Engineer: The target is a bacterial plasmid stabilization system protein: MVIYRTDDFLHDVEKLPTEAKRLLKKQEAIFIKSWLDPRLHVKKLKGFEGVYSIRITRRYRVLFYFRAKDAVFFAVGHRKEIYKRK

The starting nanobody, numbered sequentially along its chain, is: QVQLQESGGGLVQAGGSLRLSCAASGNISSLDFVGWYRQAPGKEREFVAAILSNGELYYADSVKGRFTISRDNAKNTVYLQMNSLKPEDTAVYYCASDLTTYWGQGTQVTVSS

Analyst: All structures and outcomes here are computed predictions, not laboratory measurements.

Engineer: What does Tyr58Asp do in the nanobody's CDR2?

Analyst: It outperforms the starting design in silico. The start has no reliable placement on the target, whereas Asp58 now sits in light contact with the target's Trp35 and Leu36. A smaller, acidic side chain may fit this spot more easily. The variant becomes the parent sequence.

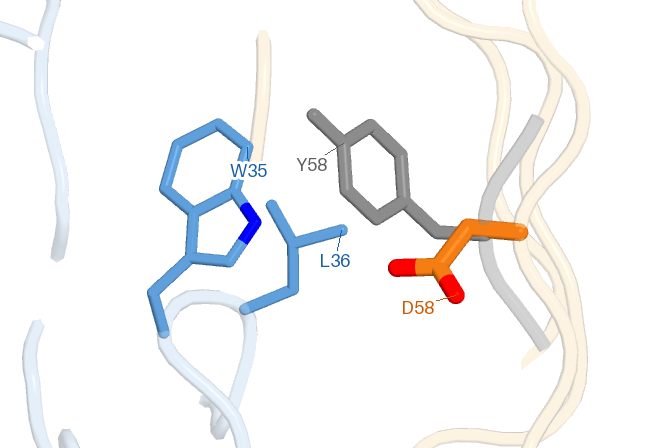
Tyr58Asp beside Trp35 and Leu36, with the old side chain gray, the new one orange and target residues blue. In every panel, a dashed line is a polar contact in that particular model; the text follows the consensus of the predictions, so the two can differ.

Engineer: And Leu99Phe, in CDR3?

Analyst: The modelled interaction gets much stronger. Leucine lies against the target's Val42, Lys43, Lys44 and Tyr52. Phenylalanine gives up Lys44 but also reaches Trp35 and Leu36, so its broad ring probably fills this largely hydrophobic patch better. The binder's Thr100 picks up target Pro38 and its Thr101 hydrogen-bonds to Lys43, while framework contacts with Pro38 and Arg39 drop away. Phe99 is carried forward.

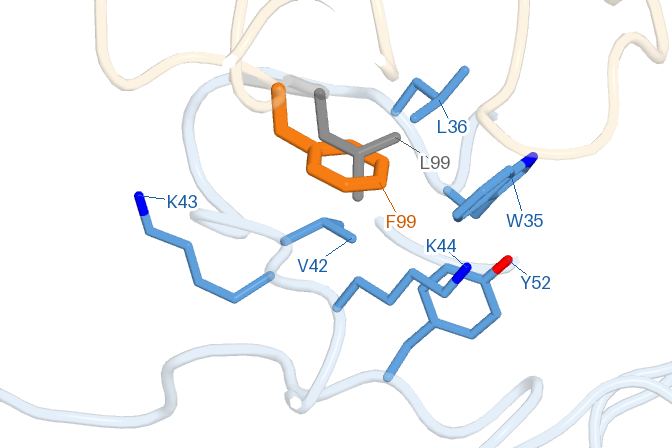
Leu99Phe among the target's Trp35, Leu36, Val42, Lys43, Lys44 and Tyr52.

Engineer: How do Asp58Phe and Phe99Pro fare together?

Analyst: The predicted effect is strongly negative. Phe58 still meets the target's Leu36 but cannot make the hydrogen bond to Trp35 that aspartate forms in the parent sequence. Pro99 retains only Val42 and Lys43, and the binder's Thr100 and Thr101 lose their contacts. New interactions with target Lys44 do not compensate. This variant cannot divide the blame between the replacements, and neither is kept.

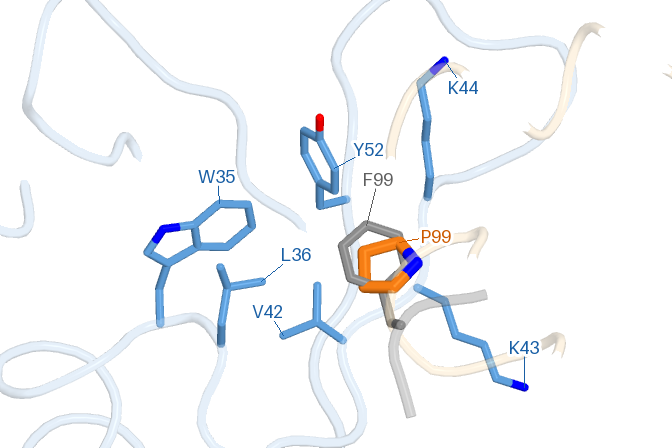
Phe99Pro with the target's Trp35, Leu36, Val42, Lys43, Lys44 and Tyr52.

Engineer: What about Asp58Gly?

Analyst: It underperforms in silico, so Asp58 stays. With no side chain, glycine loses both the hydrogen bond to the target's Trp35 and the contact with Leu36. Simply clearing space here appears insufficient.

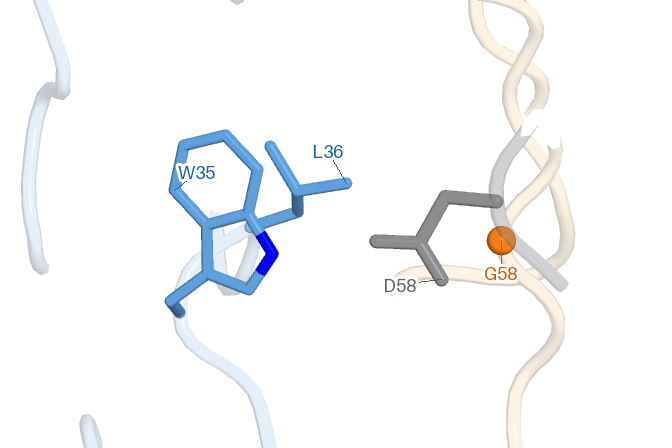
Asp58Gly next to the target's Trp35 and Leu36.

Engineer: What happens with Thr101Asp in CDR3?

Analyst: The modelled interaction gets weaker, and threonine is retained. Its hydrogen bond to the target's Lys43 turns into a salt bridge, but the binder's Glu44 loses its own salt bridge to target Arg39. Exposed charge pairs often gain little over contact with water, which may be why the exchange does not pay.

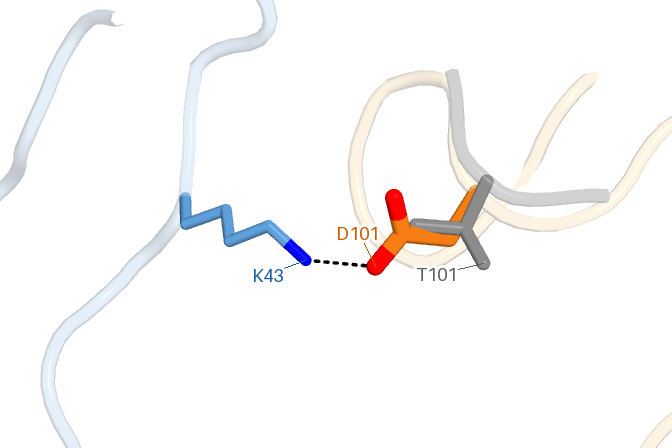
Thr101Asp beside the target's Lys43.

Engineer: How about Leu52Tyr in CDR2?

Analyst: This variant underperforms badly in silico and is dropped. Either side chain rests against the target's Trp35, and the binder's Asp32 even gains a salt bridge to target Lys44. The contacts do not explain the loss, though tyrosine's bulk could be awkward here.

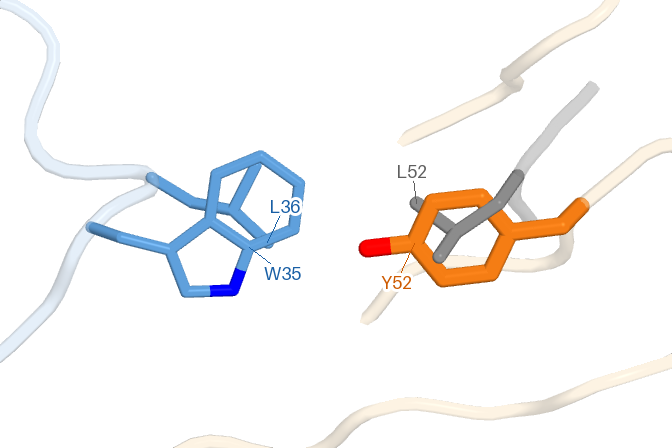
Leu52Tyr near the target's Trp35 and Leu36.

Engineer: And Thr101Val?

Analyst: The predicted effect is large and negative, so the parent sequence stands. Valine resembles threonine in shape but lacks the hydroxyl that bonds to the target's Lys43, and the complex no longer has a dependable arrangement. Given the aspartate result, this parent seems to prefer a neutral polar group there.

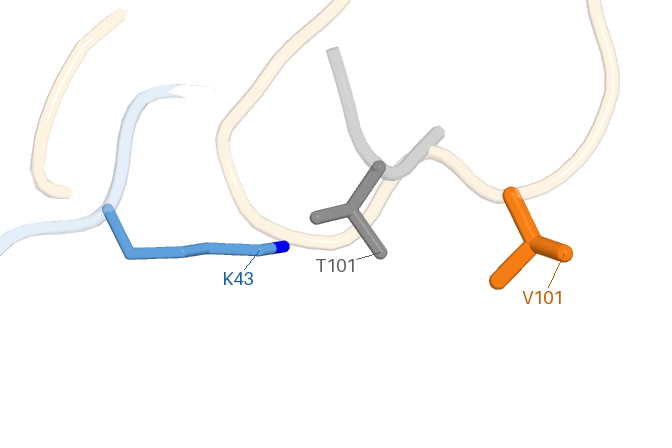
Thr101Val, overlaid on the parent's pose, beside the target's Lys43.

Engineer: What comes of Phe33Leu in CDR1 with Ser53Asn in CDR2?

Analyst: The modelled interaction gets far weaker, and both are discarded. Leu33 still touches the target's Leu36, as phenylalanine does, while Asn53 loses serine's glancing contact with Lys44. The binder's Phe99 and Thr101 also disengage from target Lys43. That suggests a disturbance spreading to CDR3, though either replacement could cause it.

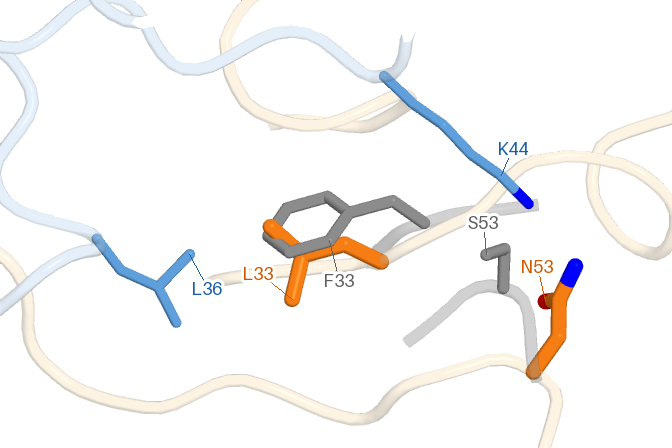
Phe33Leu and Ser53Asn with the target's Leu36 and Lys44.

Engineer: What does Phe99Met do?

Analyst: It underperforms the parent sequence in silico. Methionine preserves contact with the target's Trp35, Val42, Lys43 and Tyr52 but misses Leu36, and the binder's Thr100 comes off Pro38. A flexible hydrophobic chain seems to cover this patch less well than a flat ring. Phe99 remains.

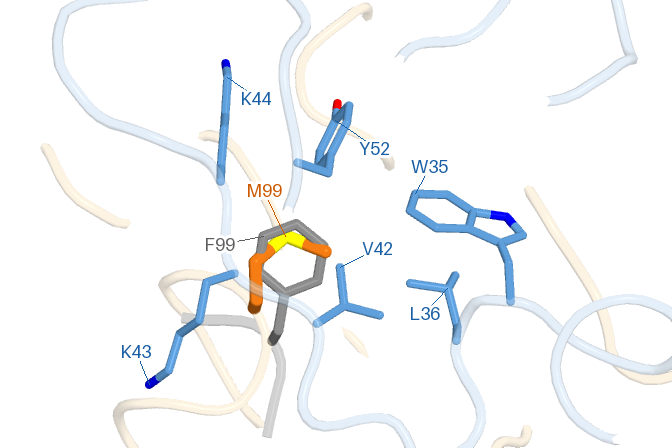
Phe99Met among the target's Trp35, Leu36, Val42, Lys43, Lys44 and Tyr52.

Engineer: And Ser53Gly together with Glu56Arg, both in CDR2?

Analyst: The predicted effect is positive, and the pair enters the parent sequence. Glu56 has no lasting partner, whereas Arg56 lies against the target's Phe66, a natural fit for arginine's long chain and flat cationic tip. Gly53 gives up the slight touch on target Lys44, but the binder's Asp32 now forms a salt bridge with that lysine and Phe99 reaches it too. Asp58 also settles against Trp35. The Glu44 bridge to target Arg39 and the Thr101 bond to Lys43 disappear, so neither looks indispensable. The gain cannot be assigned to one replacement.

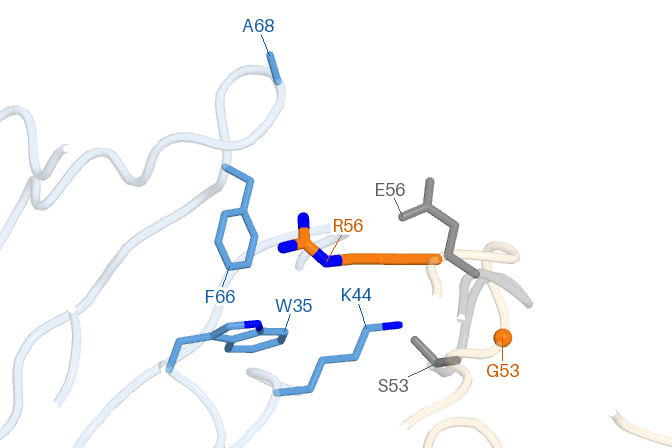
Glu56Arg and Ser53Gly with the target's Trp35, Lys44, Phe66 and Ala68.

Engineer: How does Asp58Glu compare?

Analyst: The predicted effect is neutral, and aspartate stays. Glutamate still rests on the target's Trp35 and Leu36 but lacks the hydrogen bond to Trp35. An acidic side chain that makes contact may matter more than that particular bond.

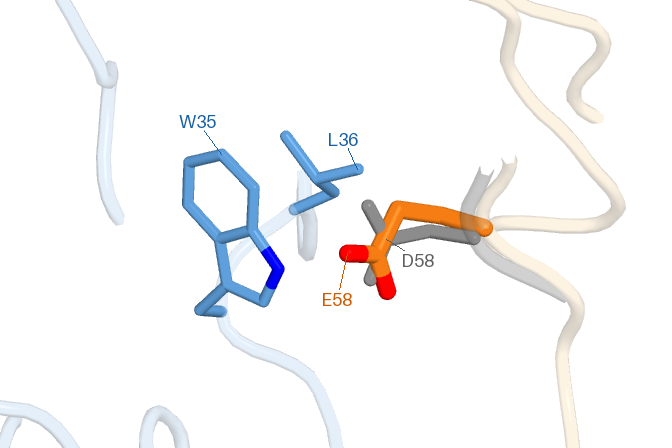
Asp58Glu beside the target's Trp35 and Leu36.

Engineer: What about Phe33Tyr with Thr100Asn, in CDR1 and CDR3?

Analyst: Together they underperform by a wide margin in silico, and neither is adopted. Tyr33 maintains the contact with the target's Leu36, but Asn100 only grazes Pro38, where threonine sits snugly, and the binder's Phe99 loses Lys43. Both replacements add polarity beside nonpolar target residues, a plausible cost, but their effects cannot be separated.

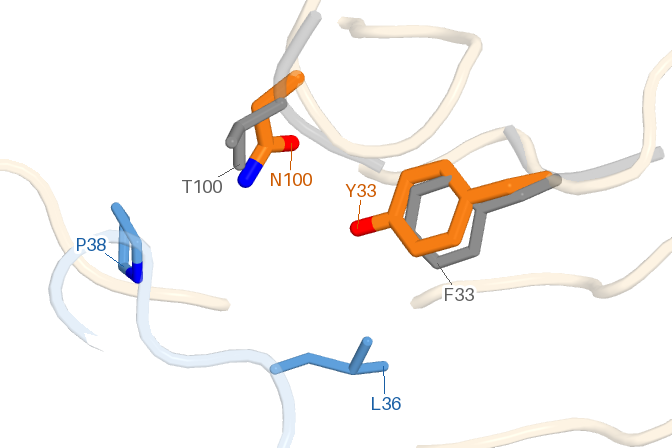
Phe33Tyr and Thr100Asn with the target's Leu36 and Pro38.

Engineer: And Leu31Phe in CDR1?

Analyst: The modelled interaction is about unchanged, so leucine is left in place. Neither side chain engages the target consistently. The neighboring Asp32 loses its salt bridge to target Lys44 without an evident penalty, suggesting that this bridge contributes little.

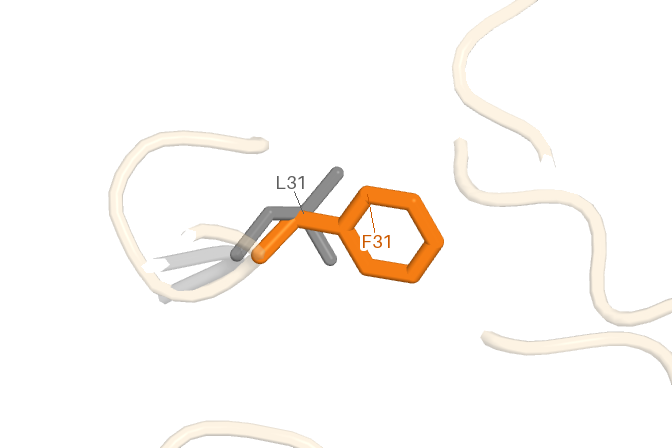
Leu31Phe, with no target residue near enough to be drawn.

Engineer: What does Phe99Pro do on its own?

Analyst: The modelled interaction gets much weaker. Proline touches the target's Leu36, Val42, Lys43 and Tyr52 but loses Trp35 and Lys44. The binder's Asp98 and Thr100 gain backbone hydrogen bonds with target Lys44 and Val42, yet its Arg56 leaves Phe66 and its Asp58 stops lying against Trp35 and Leu36. The large ring at 99 may help seat CDR2 as well, and it is retained.

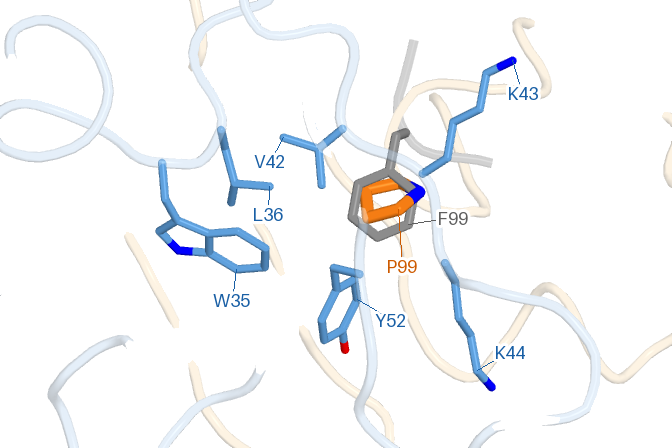
Phe99Pro among the target's Trp35, Leu36, Val42, Lys43, Lys44 and Tyr52.

Engineer: How do Asp32Pro in CDR1 and Arg56Tyr in CDR2 fare?

Analyst: Their predicted effect is sharply negative, and the parent sequence is unchanged. They remove the side chains that meet the target's Lys44 and Phe66, and no trustworthy binding position emerges. Proline could distort CDR1, or tyrosine could be a poor substitute for arginine, but the pair leaves this unresolved.

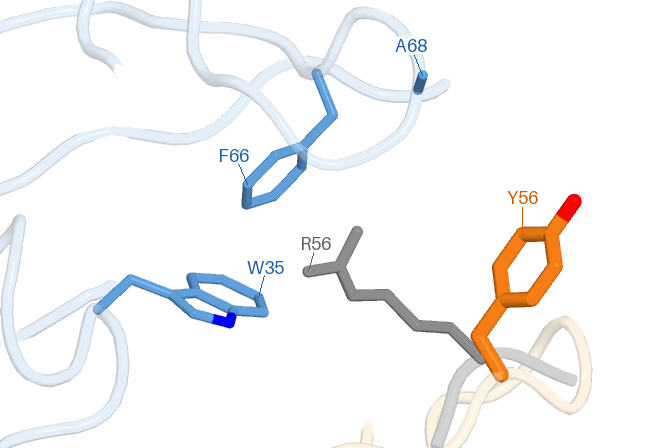
Arg56Tyr, overlaid on the parent's pose, near the target's Trp35, Phe66 and Ala68.

Engineer: What about Asp58Tyr, restoring the starting residue?

Analyst: It underperforms severely in silico, so Asp58 is kept. Aspartate hydrogen-bonds to the target's Trp35 and nestles against it and Leu36. With tyrosine, the placement is uncertain again, as at the start. Even with the other gains in place, this spot seems unable to accept the bulky ring.

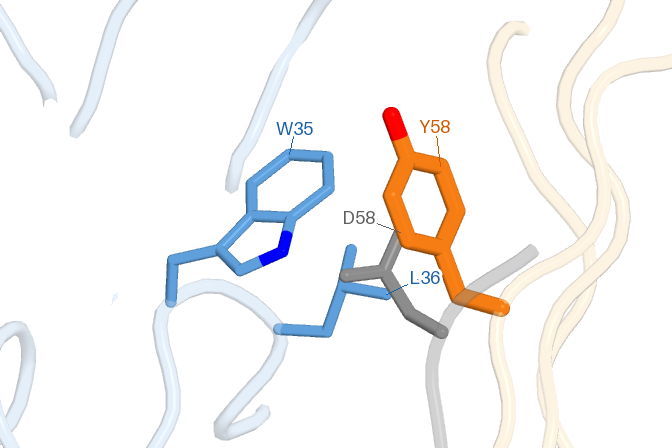
Asp58Tyr next to the target's Trp35 and Leu36.

Engineer: And Phe99Asp?

Analyst: The modelled interaction gets far weaker, and the variant is rejected. Of the target residues around the ring, aspartate holds only Lys43, with which it forms a salt bridge. The nanobody shifts, bringing CDR1 against the target's Val42, Lys44 and Tyr52 while CDR2 loses its packing against Trp35, Leu36 and Phe66. A charge pair apparently cannot replace broad hydrophobic contact here.

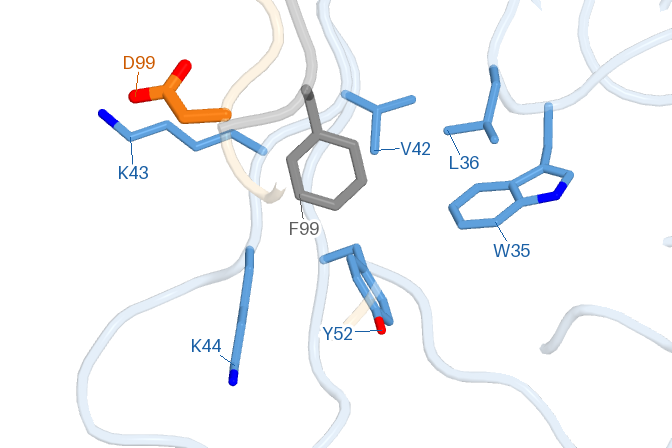
Phe99Asp with the target's Trp35, Leu36, Val42, Lys43, Lys44 and Tyr52.

Engineer: Which design is best overall?

Analyst: The one carrying Ser53Gly, Glu56Arg, Tyr58Asp and Leu99Phe. It far outperforms the start in silico, although its predicted interface is only moderately confident. Its sequence is: QVQLQESGGGLVQAGGSLRLSCAASGNISSLDFVGWYRQAPGKEREFVAAILGNGRLDYADSVKGRFTISRDNAKNTVYLQMNSLKPEDTAVYYCASDFTTYWGQGTQVTVSS

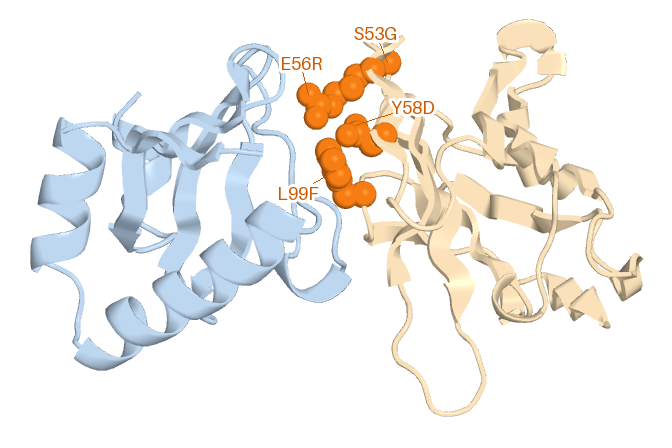
The final complex, with the target pale blue, the binder pale orange and side chains that differ from the start as orange spheres.

Engineer: What does this target want from a binder?

Analyst: The predictions favor phenylalanine at binder position 99, spanning the target's Trp35, Leu36, Val42, Lys43, Lys44 and Tyr52, and aspartate or glutamate at 58 beside Trp35 and Leu36. They favor keeping leucine at 52 against Trp35, and Arg56 against Phe66 together with Gly53. The binder's Phe33 and Thr100 cover target Leu36 and Pro38, though neither is varied alone. Framework Tyr37 and Phe47 support the same region, with Tyr37 hydrogen-bonding to the Leu36 backbone.

The predictions disfavor tyrosine at 52 or 58, glycine at 58, valine or aspartate at 101, and smaller, more flexible or charged residues at 99. Overall, they favor close coverage of the target's hydrophobic surface over added salt bridges to its lysines.